The target was a DUF4325 domain-containing protein.

Target sequence: MINIVIAKDFSKTPFGRYTTDSPNSAERFRRDFLVPAFKSGEQDVVVDFRGIAYGIGSSFLEEAFGGLVRKEGLAKSRLKGRLVIKSDMPFYKEQIEKFIDIAEPEAS

Starting nanobody, numbered sequentially along the chain: QLQLVESGGGLVQAGGSMRLSCAASGTDFVLYMGWHRQAPGKQRELVAKIILAAPTYDDSVKGRFTISRDNTKNTVYLQMNSLKVEDTAVYYCAARRHSREEDLYWGQGTQVTVSS

Predicted starting complex, target first:
């Protein structure tokens, strides 16, 4: 099991889609944390949202998690079988699952 | 039981290079891997750490040292370039399986000696 605590391992204030928006962006979180975690083996990947200072916007969630399918080409079935969301609010899990479900690989 | 084994230390002239390795065993994945060092009579200090693909460096080694890891092997590397006499220390591999663990696991240490 790979356990990522966003507030401790990445940032208390995740913000923005792209590295040009913020050093704590969804693109950086996907690149430096999510992709390496999913490619390290077949373990479950737990992403823990507890302890962030403010809420996380839907554009961040879509870029980080929908981008796993759109930009990184990870299969939806492998993500859904391995990704575990921990938060005090079920809203984040619901949005992330939706963004993964609707995402399609982007044309090269 | 998590075990850490360092390798790669030794004697090198100032301005030279050296590469340290550390392999973790006894667990399926290690989130945090890092290097600390301790010179005689001094406290152990952080040199570099890496969480998945995100490295962090102490200012004294930034630009000279590079930390990297192979997540599939739970192995961390420290490439040390432009070595200085003040880099002389015992270098310890450190690891934590996840960020909610309070304590680091430690290797036995490997001596790095930089001669002028």
């Amino acid at each position: 099991m790979i356990n990522i605590v966003i507030a401790k391992d990445f940032s208390k204030t995740p913000f923005g889609r792209y590295t040009t928006d913020s050093p704590n962006s969804a693109e950086r979180f996907r690149r430096d944390f999510l992709v390496p975690a999913f490619k390290s083996g077949e373990q479950d990947v737990v992403v823990d949202f507890r302890g962030i200072a403010y809420g996380i916007g839907s554009s961040f969630l879509e870029e980080a998690f929908g981008g796993l399918v759109r930009k990184e080409g990870l299969a939806k079935s492998r993500l859904k079988g391995r990704l575990v969301i921990k938060s005090d609010m079920p809203f984040y899990k619901e949005q992330i699952e939706k963004f993964i479900d609707i995402a399609e690989p982007e044309a090269s | 039981q998590l075990q850490l084994v360092e390798s790669g230390g030794g004697l090198v002239q100032a301005g030279g290079s050296m590469r340290l390795s550390c392999a973790a065993s006894g667990t399926d994945f290690v989130l945090y891997m890092g290097w600390h060092r301790q010179a005689p009579g001094k406290q152990r200090e952080l040199v570099a750490k890496i969480i998945l693909a995100a490295p962090t460096y102490d200012d004294s080694v930034k630009g000279r040292f590079t930390i990297s890891r192979d997540n599939t092997k739970n192995t961390v590397y420290l490439q040390m370039n432009s070595l200085k006499v003040e880099d002389t220390a015992v270098y310890y591999c450190a690891a934590r399986r996840h960020s909610r663990e309070e304590d680091l696991y430690w290797g036995q240490g490997t001596q790095v000696t930089v001669s002028s």

All structures and binding outcomes here were computed from models of the complex, not measured.

## Trial 1: D28→T

The first edit examined was D28→T in CDR1, where the aspartate made a backbone hydrogen bond to target Q43. Predicted binding was diminished by it, and the starting design stayed in place.

The threonine only grazed Q43. Binder T72 and S99 also lost their packing against target S40 and K8, respectively, and binder R96 came near the like-charged K8. Losing the hydrogen bond or the negative charge may have shifted how the binder sat.

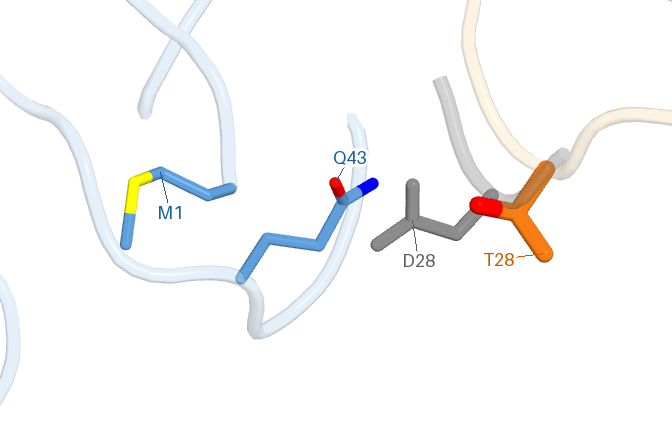
D28→T is shown with the old side chain in gray, the new one in orange, and target M1 and Q43 in blue. The close-ups each come from a single predicted structure, whose polar contacts are dashed; some don't hold up in repeat predictions, and the text doesn't count them.

## Trial 2: A54→S

Binder A54, in CDR2, rested against F33 on a target helix. The model estimated that A54→S boosted binding, and the edit was carried forward.

The serine kept the F33 contact and added a hydrogen bond to target R28. Its hydroxyl probably reached this polar partner while adding too little bulk to disturb the packing.

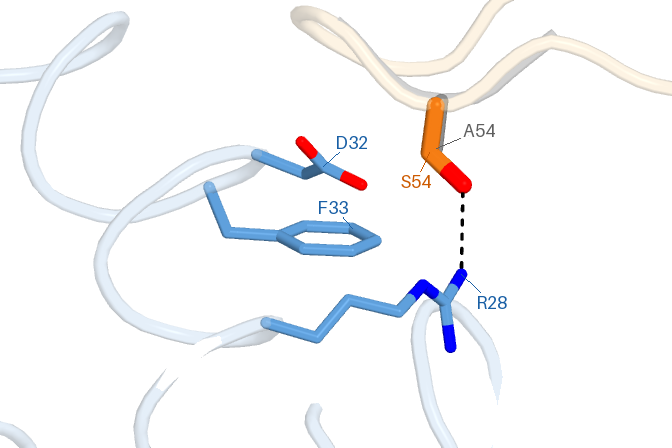
A54→S is shown with target R28, D32 and F33.

## Trial 3: H98→N

Binder H98, in CDR3, made only glancing contact with target N3. Following H98→N, the binder was expected to hold the target less tightly than the best design so far, so histidine stayed.

The asparagine was just as marginal, but the contacts around it changed. Binder S99 gained a hydrogen bond to the backbone of target N3 and packing against V5. Binder R100 lost its salt bridge to target D48, along with its unfavorable approach to target R50, and binder R96 drew near target K8. Histidine may have helped by holding the loop in shape.

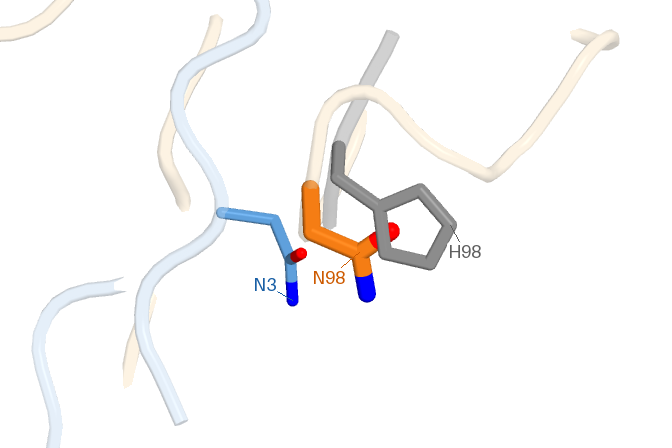
H98→N is shown beside target N3.

## Trial 4: L52→F

Binder L52, in CDR2, nestled among target I4, F33, P36 and A37. When L52→F was introduced, the prediction was far looser binding, and the edit was dropped.

The variant could not be placed reliably on the target, so its contacts were unknown. The larger, flat ring may not have fitted this hydrophobic patch between strand and helix.

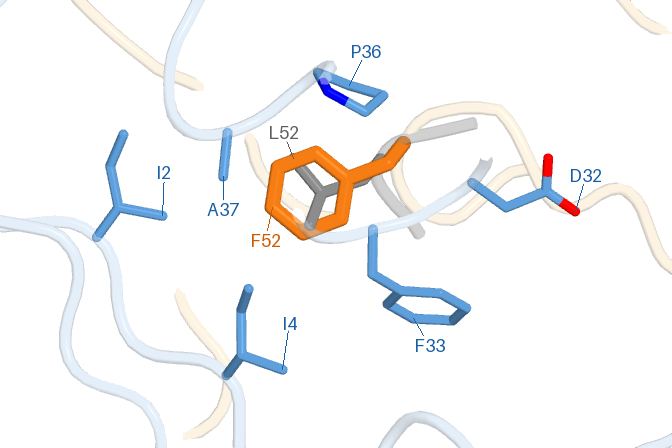
L52→F is shown with target I2, I4, D32, F33, P36 and A37.

## Trial 5: R100→Y

Binder R100, in CDR3, lay against target V5 and formed a salt bridge with D48, close to the target's positive K8 and R50. In the R100→Y variant, modelled recognition of the target was improved over the best design so far. The edit was kept alongside A54→S.

The tyrosine lay against target N3 and V5 and hydrogen-bonded to D48. A neutral ring likely relieved the charge repulsion and covered more of the strand, while its hydroxyl still engaged the aspartate.

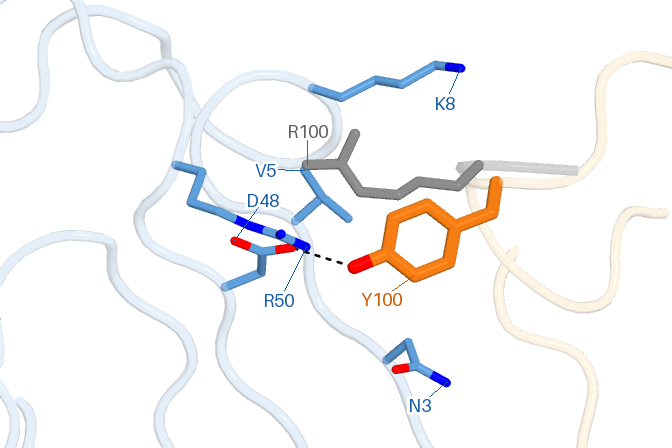
R100→Y is shown with target N3, V5, K8, D48 and R50.

## Trial 6: L31→K

This trial examined L31→K in CDR1, where the leucine only brushed target I2, N3 and D9. Computed binding was greatly diminished, and leucine was retained.

The lysine hydrogen-bonded to both the backbone and side chain of target N3 and formed a salt bridge with D9, while binder L52 lost its packing against target P36. These contacts did not readily explain so large a drop. Stripping water from the charged amine may have cost more than the new bonds returned.

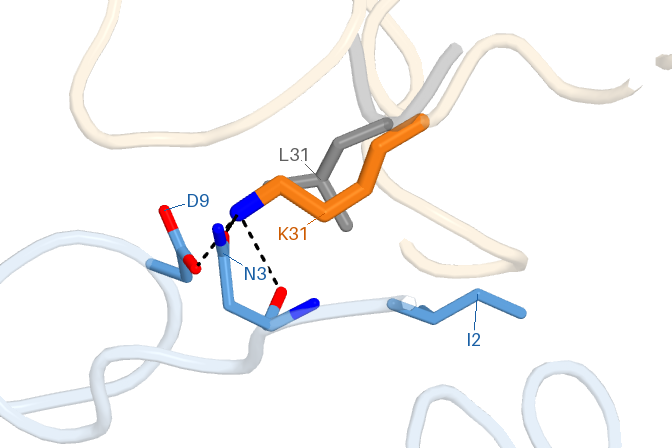
L31→K is shown with target I2, N3 and D9.

## Trial 7: S99→Y

Binder S99, in CDR3, sat against target V5 and K8 and hydrogen-bonded to D9. The model estimated that S99→Y sharply diminished binding, so it was not kept.

No dependable arrangement of the complex emerged. Tyrosine also has a hydroxyl, but carries it at the far end of a ring that probably could not fit where serine did.

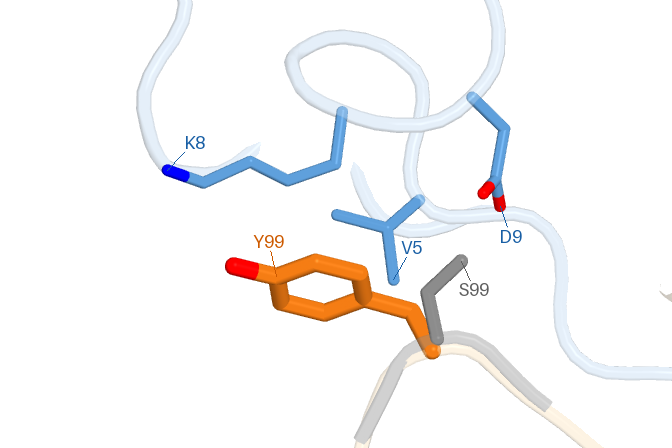
S99→Y is shown with target V5, K8 and D9.

## Trial 8: A53→R

Binder A53, in CDR2, touched target D32 and P36, and its backbone hydrogen-bonded to that of D32. Following A53→R, the binder was predicted to bind about as tightly as the best design so far, which remained unchanged.

The arginine preserved those contacts and added a hydrogen bond to the backbone of target R31. The position seemed to work mainly through its main chain, and the extra bond may only have offset the cost of ordering a long side chain.

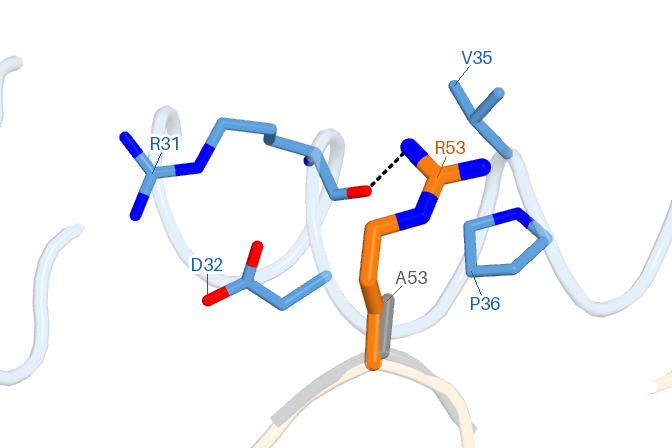
A53→R is shown with target R31, D32, V35 and P36.

## Trial 9: L52→T

L52→T replaced the CDR2 leucine that contacted target I4, F33, P36 and A37. With it introduced, the model showed much looser binding, and leucine stayed.

The binding position was too uncertain to read contacts from. Short, polar threonine probably could not cover the hydrophobic patch. Taken with the phenylalanine result, this suggested a need for leucine's shape as well as its nonpolar character.

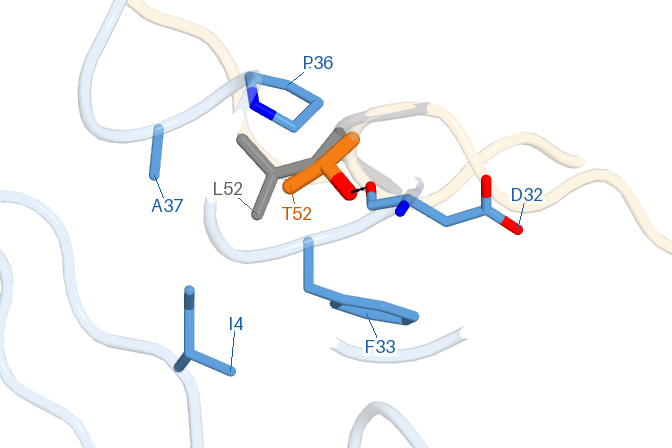
L52→T is shown with target I4, D32, F33, P36 and A37.

## Trial 10: S99→R

S99→R put a long, positive side chain in place of the CDR3 serine that touched target V5 and K8 and bonded to D9. In this variant, predicted recognition was far poorer than in the best design so far, and the edit was discarded.

The model gave no trustworthy placement. Arginine could in principle pair with target D9, but it likely lacked room and would have brought positive charge near K8.

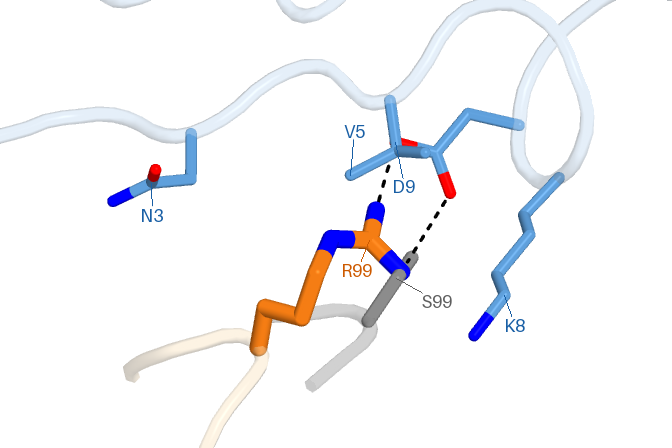
S99→R is shown with target N3, V5, K8 and D9.

## Trial 11: F29→I

Here F29→I was examined, at a CDR1 position whose ring leaned on target I2 and S40. Modelled binding was diminished by it, so phenylalanine was kept.

The isoleucine reached the same residues, but binder L52 lost its packing against target P36 and A37. The ring may have helped seat the binder so that CDR2 met the helix fully.

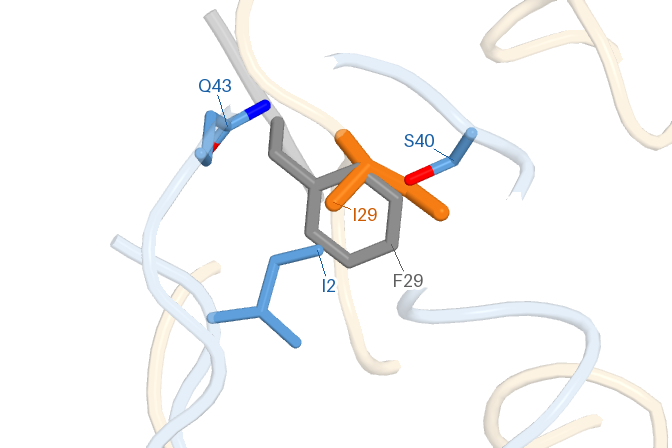
F29→I is shown with target I2, S40 and Q43.

## Trial 12: F29→W

F29→W enlarged the same CDR1 ring next to target I2 and S40. The model estimated that it diminished binding, and it was not carried forward.

The tryptophan still met both residues, so the contacts did not explain the loss. With a smaller and a larger replacement both behind it, phenylalanine appeared to be the closest fit.

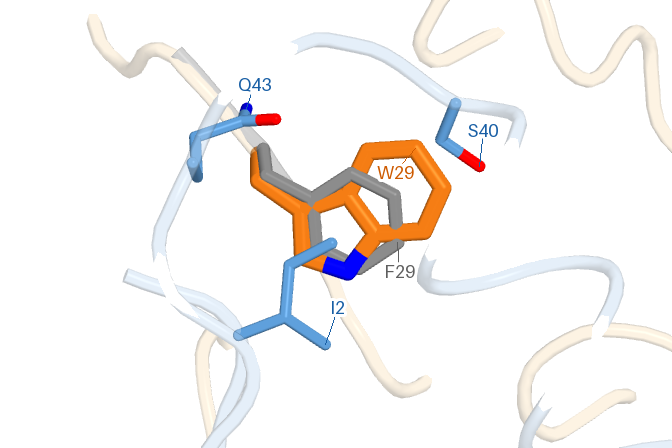
F29→W is shown with target I2, S40 and Q43.

## Trial 13: S99→K

S99→K exchanged the CDR3 serine, bonded to target D9 and tucked against V5 and K8, for a flexible amine-tipped chain. Following this edit, the binder was expected to bind far less tightly, and serine remained.

The complex could not be modelled with confidence. Tyrosine, arginine and lysine are all much larger than serine, which made crowding a likelier shared cause than charge alone.

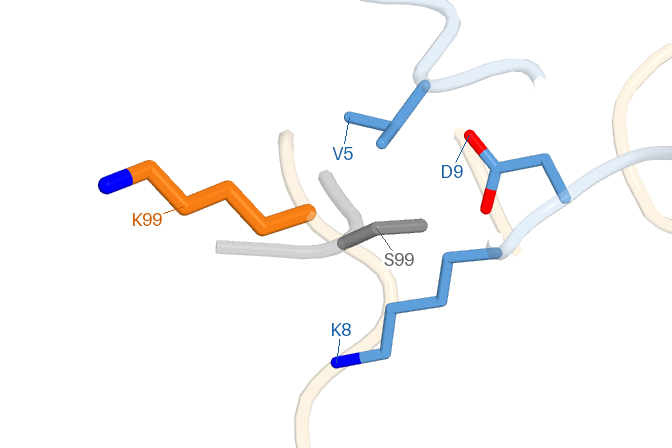
S99→K is shown with target V5, K8 and D9, with the variant laid onto the earlier design's pose.

## Trial 14: Y100→F

Binder Y100, in CDR3, lay across target N3 and V5 and hydrogen-bonded to D48. When Y100→F was introduced, the computed result was far looser binding, so tyrosine stayed.

The phenylalanine kept only the V5 contact. Because the two residues differ by just a hydroxyl, that group and its bond to D48 probably anchored the ring along the strand.

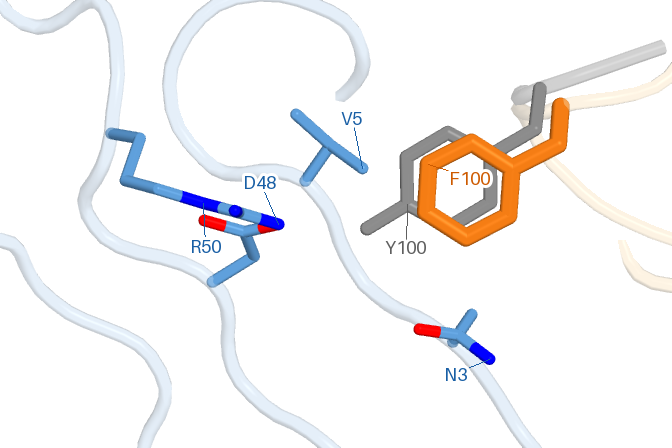
Y100→F is shown with target N3, V5, D48 and R50.

## Trial 15: L52→F

L52→F was tried again, now with Y100 in the binder, at the CDR2 leucine surrounded by target I4, F33, P36 and A37. In this variant, predicted recognition was much poorer than in the best design so far, and the edit was left out.

As before, no reliable binding position was found. The changed CDR3 apparently could not make up for a poor fit at position 52.

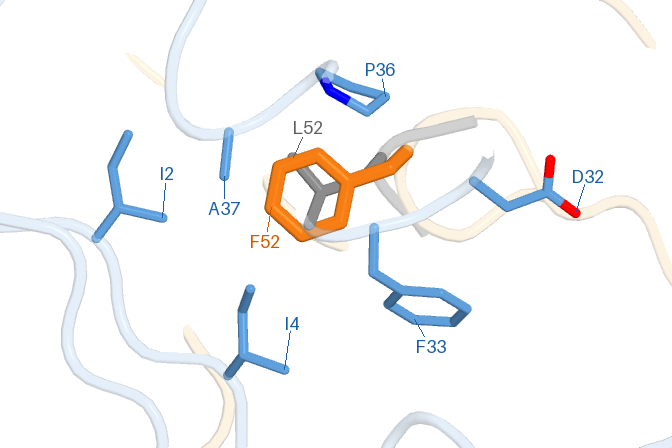
L52→F is shown among target I2, I4, D32, F33, P36 and A37.

## Trial 16: D28→E

This trial examined D28→E in CDR1, where the aspartate by now only skimmed target M1 and Q43. Predicted binding was enhanced by it, and the edit was kept.

The glutamate made no lasting contact with the target, so contacts did not account for the gain. Unlike threonine, it preserved the negative charge, and its extra length may have suited the loop or its exposure to water.

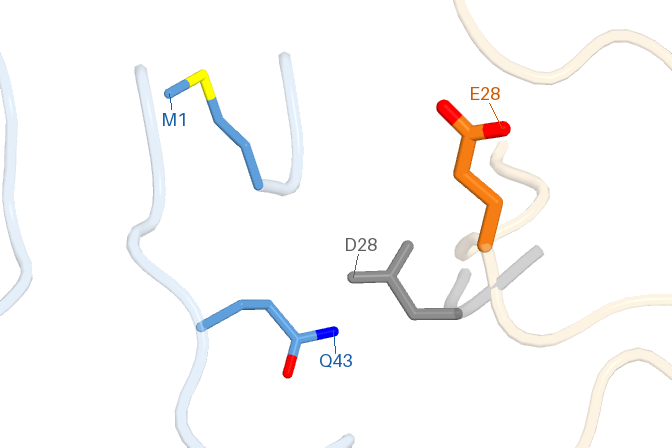
D28→E is shown with target M1 and Q43.

## The resulting design

The best design overall carried D28→E/A54→S/R100→Y. It was predicted to bind far better than the start, and its interface was modelled with confidence.

Final sequence: QLQLVESGGGLVQAGGSMRLSCAASGTEFVLYMGWHRQAPGKQRELVAKIILASPTYDDSVKGRFTISRDNTKNTVYLQMNSLKVEDTAVYYCAARRHSYEEDLYWGQGTQVTVSS

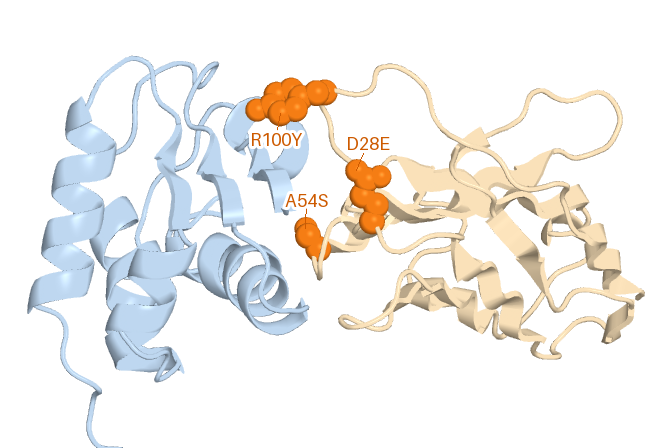
The whole final complex is shown with the target in pale blue, the binder in pale orange, and the side chains that differ from the start as orange spheres.

## What the predictions favored

The predictions favored closely fitted hydrophobic side chains on the target's strand and helix. Binder L52 covered target I4, F33, P36 and A37, and tolerated neither a ring nor a small polar residue. Binder F29, against target I2 and S40, did better than isoleucine or tryptophan. Binder I51 also contacted target D9 and F33 but was never varied.

Around that core, they favored neutral hydroxyl groups paired with the target's charged residues: binder S54 with R28, S99 with D9, and Y100 with D48. Position 99 did best kept small, and the ring at 100 needed its hydroxyl. Position 53 bonded through its backbone and accepted alanine or arginine. At the binder's margins, glutamate was preferred at 28, leucine at 31 and histidine at 98.

The changes to avoid were bulk at 99, a different size at 29 or 52, and positive side chains at 31, 99 or 100, even where a salt bridge to the target was within reach.